The target is a DNA-binding response regulator from Cyanophyceae, or possibly one domain of it.

Target sequence: MKSNKTQQEFYCRDLRSNQYPFHLSHREQEVLKLLVEGHSNSEMATLLHLSVSTIKTYIRSLMNKFAVEHRIQIAVFAVRHQMVE

Starting binder: PISDEDFKRLYREAVEKVENKGNEKLLGYLFDFLDALKDGDEEEAEEKIKKLAEEAKKLGKDPELVEAILGFKPDPDTPEEETVEFVKLILAAQ

Structure prediction before any mutation:
């Protein structure tokens, strides 16, 4: 059971979020990686074969989960917490 | 309005500035504006440029910077060089 969390999805490691562990879906993880790499919404939509509207929905989900208001804060949060490589 | 290559380069520079005490809201509105331009969403682009100007005012930035923000055309046909110069102006004001 404990071995599954290292092979399945990564977790946000934040002492304050230990009360509220969250998981990112596979799609959210893909968007997060591209977002940290600096891809625009339109480029991410193209790369993932999604609409720009769908990309914005995933970004809003990430903002809600990370408790931030702007996409650039998602990138800073992810790097600081080693959520992407 | 801006190539994917320049968007990525400037975005990475902005992330570094946020890590080094750059203003998260100001740069957040800046890149929201750039995304709206690339999407062709002129209504959203106009909204974000106004919010960028409002945030610059709240931060006490020079009135000349605020006027430059408000004077920048939210037009998908704006030459890339003008857009890059605009972004660099905002980044330099951090």
């Amino acid at each position: 059971m404990k071995s599954n969390k290292t092979q399945q999805e990564f977790y946000c490691r934040d002492l304050r979020s230990n009360q509220y562990p969250f998981h990112l879906s596979h799609r959210e993880q893909e968007v997060l990686k591209l977002l940290v790499e600096g891809h625009s919404n339109s480029e991410m939509a193209t790369l993932l074969h999604l609409s720009v509207s769908t990309i914005k929905t995933y970004i809003r989900s990430l903002m809600n989960k990370f408790a931030v208001e702007h996409r650039i804060q998602i990138a800073v949060f992810a790097v600081r917490h080693q959520m992407v490589e | 309005p801006i190539s994917d290559e320049d968007f990525k380069r400037l975005y990475r520079e902005a992330v570094e500035k946020v890590e080094n005490k750059g203003n998260e809201k100001l740069l957040g509105y800046l890149f929201d504006f750039l995304d709206a331009l690339k999407d062709g969403d002129e209504e959203e682009a106009e909204e974000k440029i106004k919010k960028l100007a409002e945030e610059a005012k709240k931060l006490g930035k020079d009135p000349e910077l605020v006027e430059a923000i408000l004077g920048f055309k939210p037009d998908p046909d704006t030459p890339e060089e003008e857009t890059v110069e605009f972004v660099k102006l905002i980044l330099a004001a951090q």

All structures here are computer models, and all outcomes are predictions drawn from them, not measurements.

## Round 1

Problem: The binder's Glu24, in helix 2, hydrogen-bonds to the target's Gln73 and rests against it. What does E24P do?

Solution: Predicted binding is essentially unchanged, so the starting design remains the running best. Proline still touches Gln73, and the lost hydrogen bond seems dispensable here.

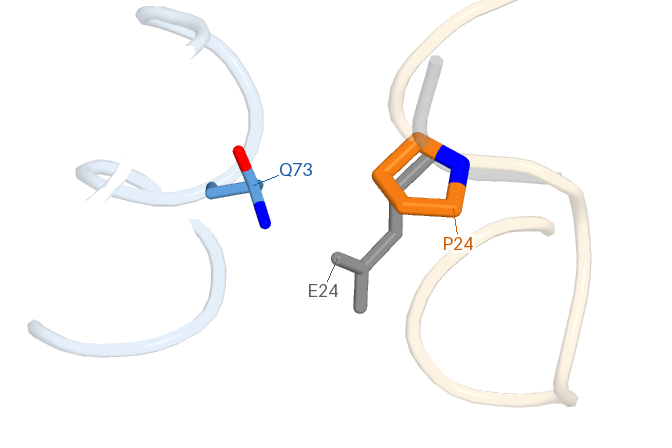
E24P beside target Gln73, with the old side chain gray, the new one orange and target residues blue. Only one of the repeated predictions is pictured each time, with dashes for its possible hydrogen bonds; the text counts only contacts that most of the models share.

## Round 2

Problem: Arg12, in binder helix 1, hydrogen-bonds to the backbone of target Glu37. How does R12A fare?

Solution: It performs about equally in silico and is not kept. Alanine makes no lasting target contact, suggesting that the arginine contributes little.

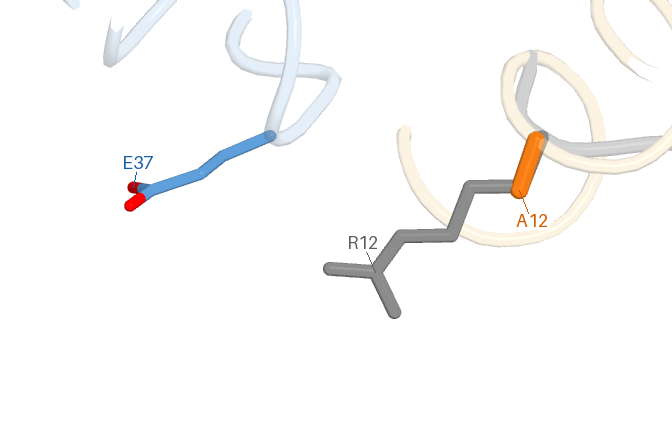
R12A beside target Glu37.

## Round 3

Problem: Binder Glu24 bonds to target Gln73, while neighboring Lys25 grazes target Glu69 and His70. What follows from E24T with K25R?

Solution: The complex is predicted to be about as stable, and neither mutation is retained. Threonine preserves the hydrogen bond and arginine forms a salt bridge with Glu69, whose benefit may be offset by the cost of shedding water.

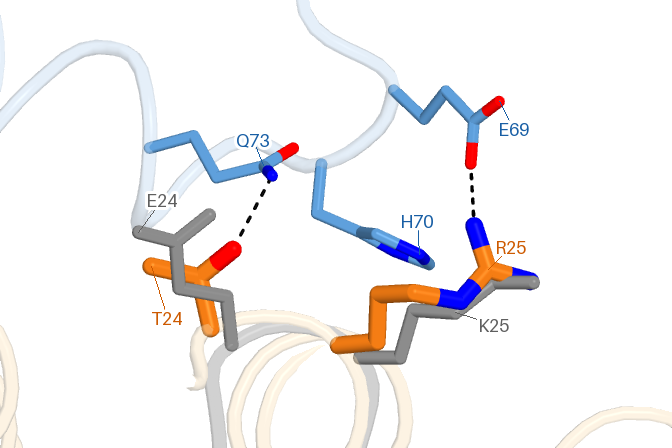
E24T and K25R with target Glu69, His70 and Gln73.

## Round 4

Problem: Ala14, in binder helix 1, only brushes target Ile72. What is the effect of A14G?

Solution: It is predicted to stabilize the complex and becomes the running best. Glycine also scarcely touches Ile72, but binder Phe31 now packs there and binder Asp39 hydrogen-bonds to target Asn41, while some other hydrogen bonds disappear. Removing the methyl group may let the helices settle differently.

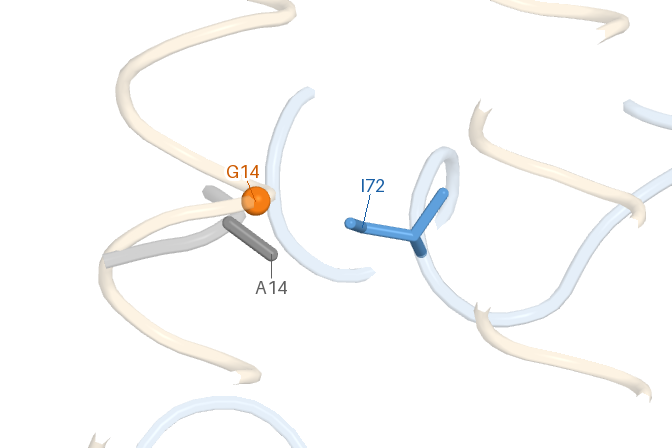
A14G near target Ile72.

## Round 5

Problem: With Gly14 in place, binder Glu24 still hydrogen-bonds to target Gln73. What does E24P do in this setting?

Solution: The variant underperforms the running best in silico and is dropped. Proline touches Gln73 without bonding, as in round 1, so this contact does not explain the difference. Its rigid backbone may suit the Gly14 design less well.

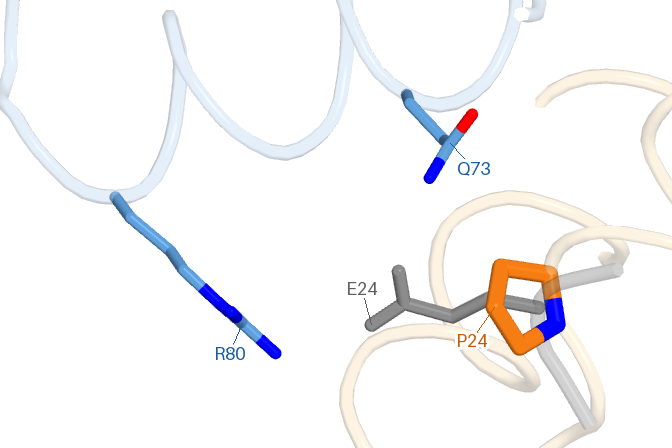
E24P with target Gln73 and Arg80.

## Round 6

Problem: Tyr11, in binder helix 1, lies against target Gly38, Arg71, Ile72 and Ala75 and hydrogen-bonds to Arg71's backbone. What happens with Y11D?

Solution: This is expected to be a much weaker binder and is discarded. The model cannot place it reliably on the target. A short, charged side chain probably cannot fill the largely nonpolar site that the ring covers.

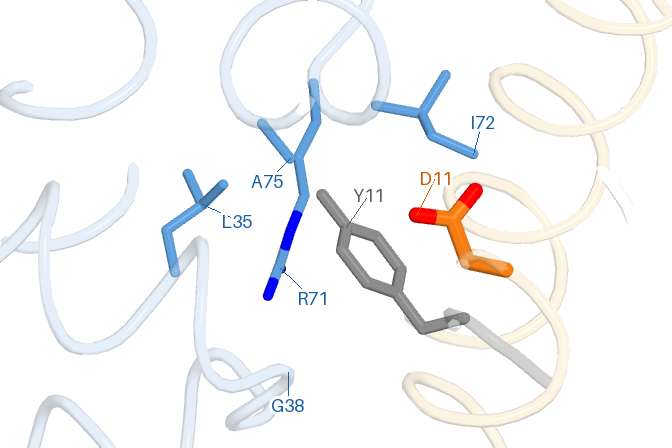
Y11D, overlaid on the earlier design's pose, with target Leu35, Gly38, Arg71, Ile72 and Ala75.

## Round 7

Problem: Binder Tyr11 occupies that same site, and Glu24 bonds to target Gln73. How do Y11F and E24I fare together?

Solution: Predicted stability holds level, and the running best stands. Phenylalanine keeps the packing on target Gly38, Ile72 and Ala75, and isoleucine rests on Gln73. Both hydrogen bonds go, suggesting neither is essential, though the mutations could offset each other.

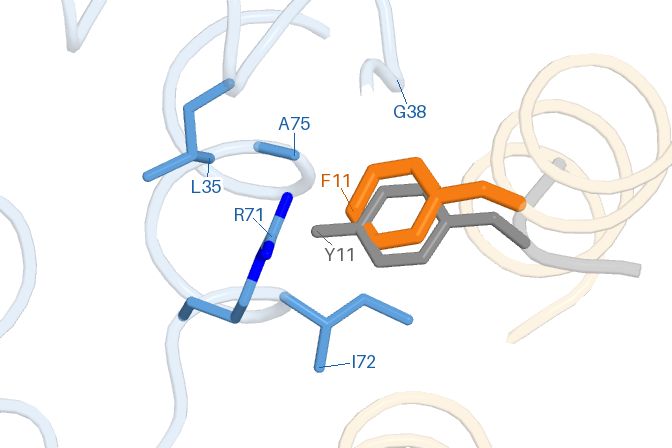
Y11F with target Leu35, Gly38, Arg71, Ile72 and Ala75.

## Round 8

Problem: Phe7, in binder helix 1, packs against target His39 and Ser40; Gly28, in helix 2, skims target His70 and Ile72. What do F7H and G28N do?

Solution: The pair is predicted to destabilize the complex greatly and is rejected. No dependable binding arrangement emerges. A more polar ring may pack poorly, or asparagine may crowd the space glycine leaves; either could be responsible.

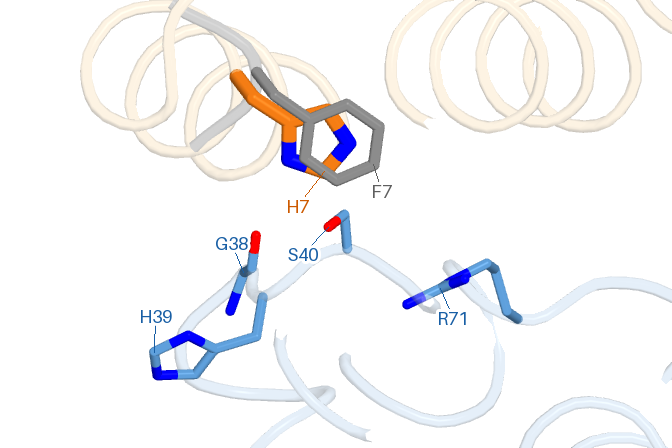
F7H with target Gly38, His39, Ser40 and Arg71.

## Round 9

Problem: Val18, in binder helix 1, contacts target Val76, and Leu27, in helix 2, just reaches target Ile72. What comes of V18S with L27M?

Solution: The variant roughly ties in silico and is set aside. Serine only grazes Ile72, Val76 and Arg80 of the target, and methionine remains marginal. The valine's contact appears to be of secondary importance.

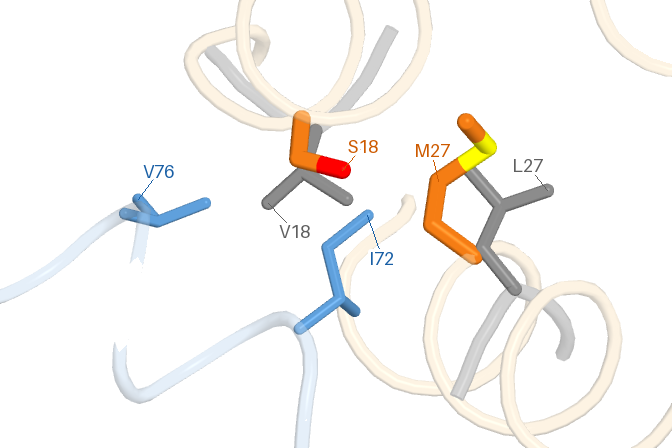
V18S and L27M with target Ile72 and Val76.

## Round 10

Problem: Asp4, early in binder helix 1, sits against target Glu43, another negative charge. What does D4G do?

Solution: It underperforms by a wide margin in silico and is dropped. Glycine hardly reaches Glu43, binder Lys8 loses its salt bridge to that residue, and binder Phe7 loses contact with target His39. A flexible glycine may loosen this end of the helix, outweighing any relief from repulsion.

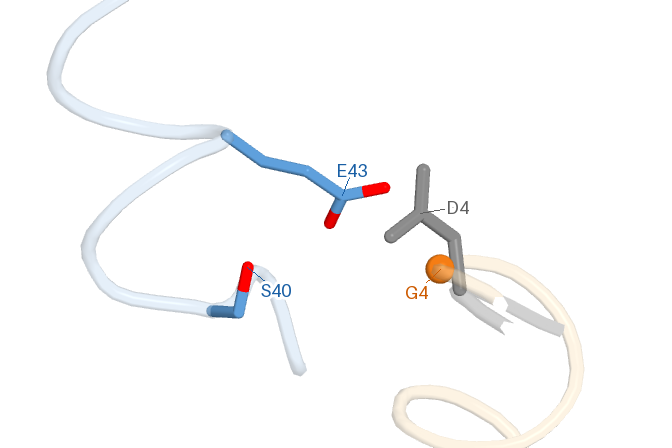
D4G with target Ser40 and Glu43.

## Round 11

Problem: Phe31, in binder helix 2, packs against target Ile72, and Glu44, in helix 3, forms a salt bridge with target Lys56. How do F31H and E44K fare?

Solution: The result is expected to be a far weaker binder and is not kept. Its position on the target is uncertain. Histidine may be too polar for Ile72, and the new lysine may repel Lys56, but the two effects cannot be separated.

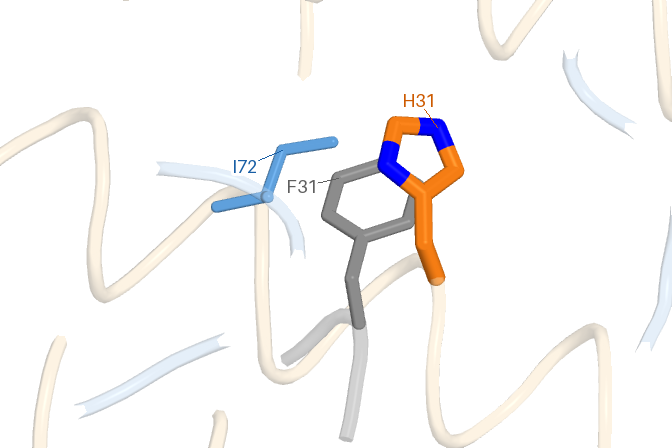
F31H beside target Ile72.

## Round 12

Problem: Binder Glu24 hydrogen-bonds to target Gln73. What is the effect of E24L?

Solution: It is predicted to destabilize the complex, so glutamate stays. Leucine packs against target Ile72, Gln73 and Val76, while binder Tyr11 loses its contacts with target Arg71. The added packing may shift the binder unfavorably; the missing Gln73 bond alone is a poor explanation, given round 7.

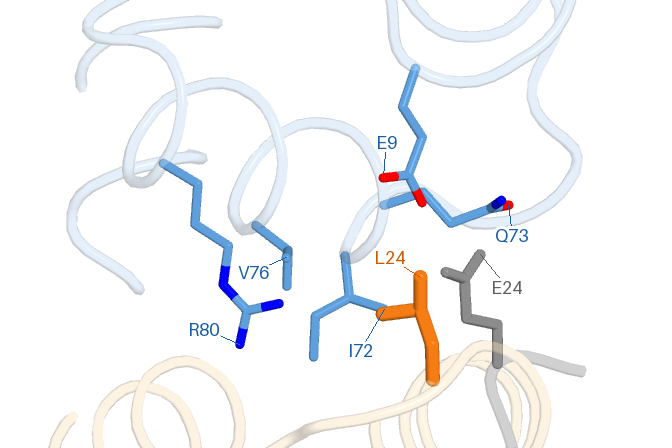
E24L with target Glu9, Ile72, Gln73, Val76 and Arg80.

## Round 13

Problem: Glu19, in binder helix 1, lies at the fringe of target Val76, Val79 and Arg80. What does E19L do?

Solution: The variant is expected to be a stronger binder and becomes the running best. Leucine packs against Val79, and binder Glu24 gains a salt bridge with Arg80. This nonpolar stretch of target helix probably suits leucine better than a charged group.

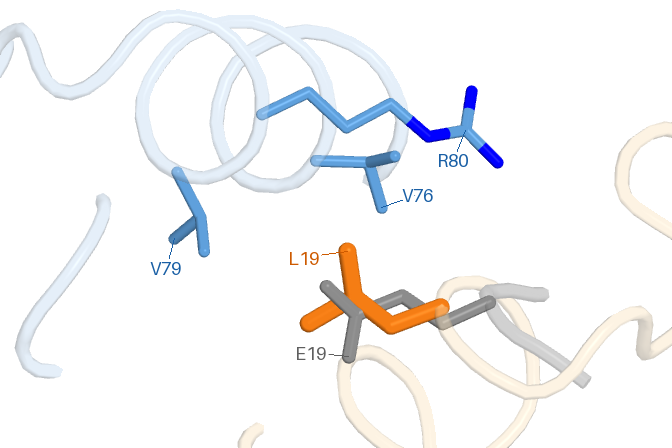
E19L with target Val76, Val79 and Arg80.

## Round 14

Problem: Binder Asp4 still lies against the like-charged target Glu43. How does the charge reversal D4K fare?

Solution: It underperforms in silico and is discarded. Lysine touches Glu43 but forms no salt bridge. Negative charge often steadies the beginning of a helix, which could explain why both glycine and lysine lose to aspartate.

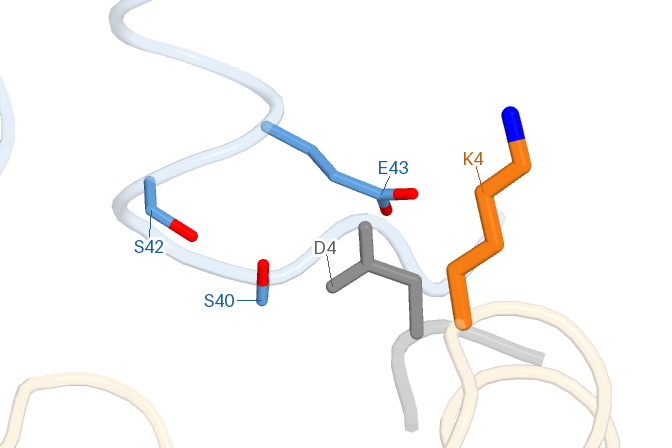
D4K with target Ser40, Ser42 and Glu43.

## Round 15

Problem: Binder Tyr11 packs against target Gly38, Arg71, Ile72 and Ala75, and Leu19 against target Val79. What follows from Y11F with L19F?

Solution: Together they are predicted to destabilize the complex, and neither is retained. Phe11 keeps the tyrosine's partners, while Phe19 spreads across target Val76, Val79 and Arg80. The contacts do not explain the decline. Extra bulk at position 19 is a possible cause, but it is not tested alone.

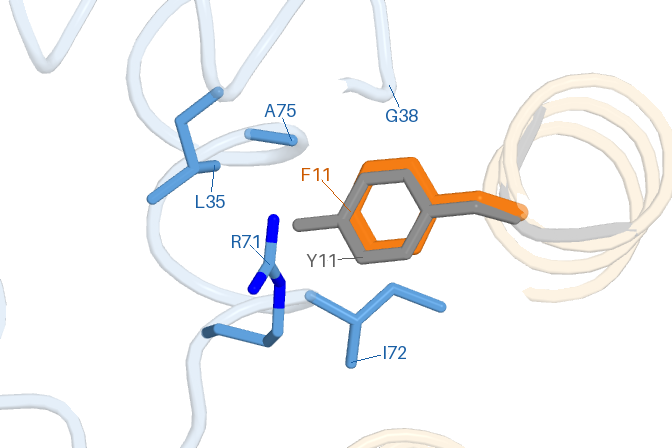
Y11F with target Leu35, Gly38, Arg71, Ile72 and Ala75.

## Round 16

Problem: In the running best, binder Arg12 hydrogen-bonds to the backbone of target Glu37. What does R12L do?

Solution: Expected binding is about the same, and arginine stays. Leucine merely brushes target Val36, Glu37 and Gly38. As with alanine, this position seems to matter little.

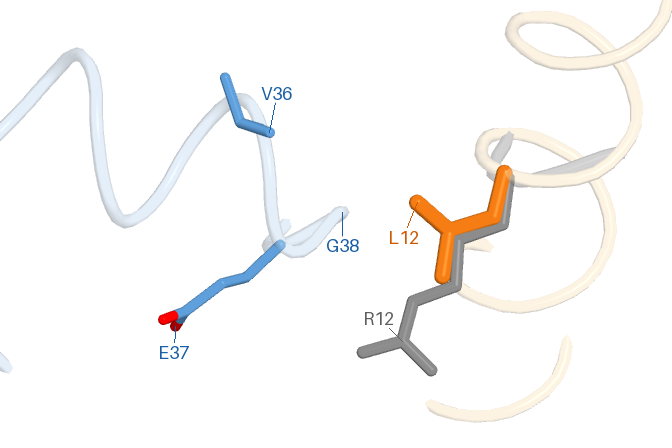
R12L with target Val36, Glu37 and Gly38.

## Round 17

Problem: Binder Tyr11 covers target Gly38, Arg71, Ile72 and Ala75, while Asp35, in helix 2, forms a salt bridge with Arg71. How do Y11F and D35A fare?

Solution: The pair outperforms the running best in silico and replaces it. Phe11 adds contact with target Leu35, Ala35 rests against Arg71 without the salt bridge, and binder Asp32 gains a hydrogen bond to Arg71's backbone. Two less polar side chains may fit more snugly here, though neither can be credited alone.

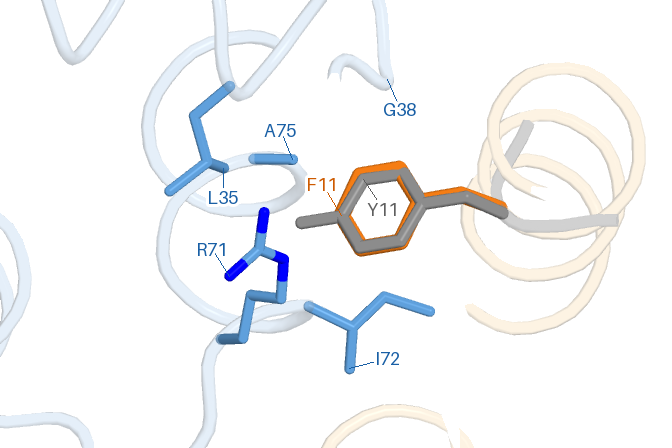
Y11F with target Leu35, Gly38, Arg71, Ile72 and Ala75.

## Round 18

Problem: Binder Phe7 packs against target His39 and Ser40, and Gly28 lightly touches target His70 and Ile72. What do F7S and G28H do?

Solution: They are predicted to destabilize the complex severely and are dropped. Serine only skims target Gly38, histidine presses on target His70 and Gln73, and binder Lys8 loses its salt bridge with target Glu43. As in round 8, losing the phenyl ring, crowding position 28, or both could be responsible.

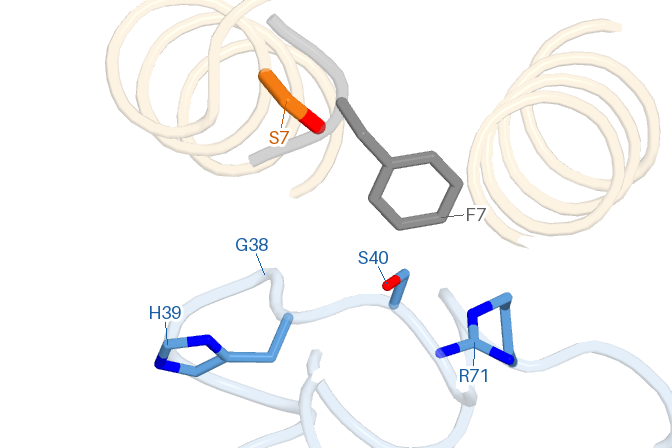
F7S with target Gly38, His39, Ser40 and Arg71.

## What the target wants

The best design carries A14G, E19L, Y11F and D35A and is expected to be a much stronger binder than the starting one.

Final binder: PISDEDFKRLFREGVEKVLNKGNEKLLGYLFDFLAALKDGDEEEAEEKIKKLAEEAKKLGKDPELVEAILGFKPDPDTPEEETVEFVKLILAAQ

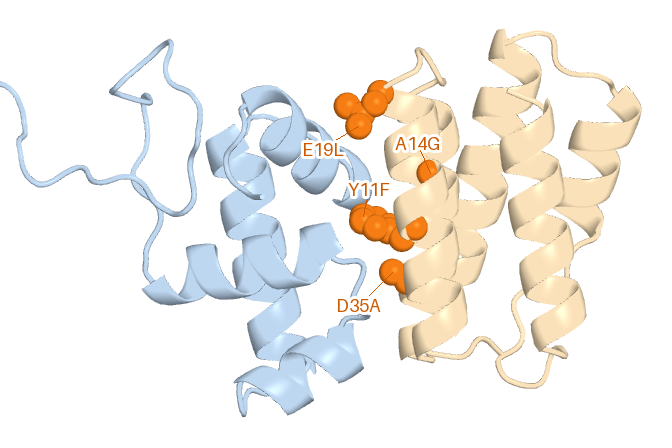
The final complex, with the target pale blue, the binder pale orange and side chains that differ from the start as orange spheres.

The predictions favor an aromatic ring at binder position 11, over target Leu35, Gly38, Arg71, Ile72 and Ala75, and leucine at 19, against target Val79. They favor glycine at 14 and, alongside Phe11, alanine at 35. Binder Phe7 against target His39 and Ser40, Phe31 against target Ile72, a tiny Gly28 and an acidic Glu44 also look worth keeping, although each is changed only in combination.

Among the binder's other polar residues, the models favor keeping Asp4, despite the nearby target Glu43, and Glu24, which reaches target Gln73 and Arg80. Position 12 appears tolerant. The predictions argue against aspartate at 11, glycine or lysine at 4, and leucine at 24, as well as proline at 24 once Gly14 is present.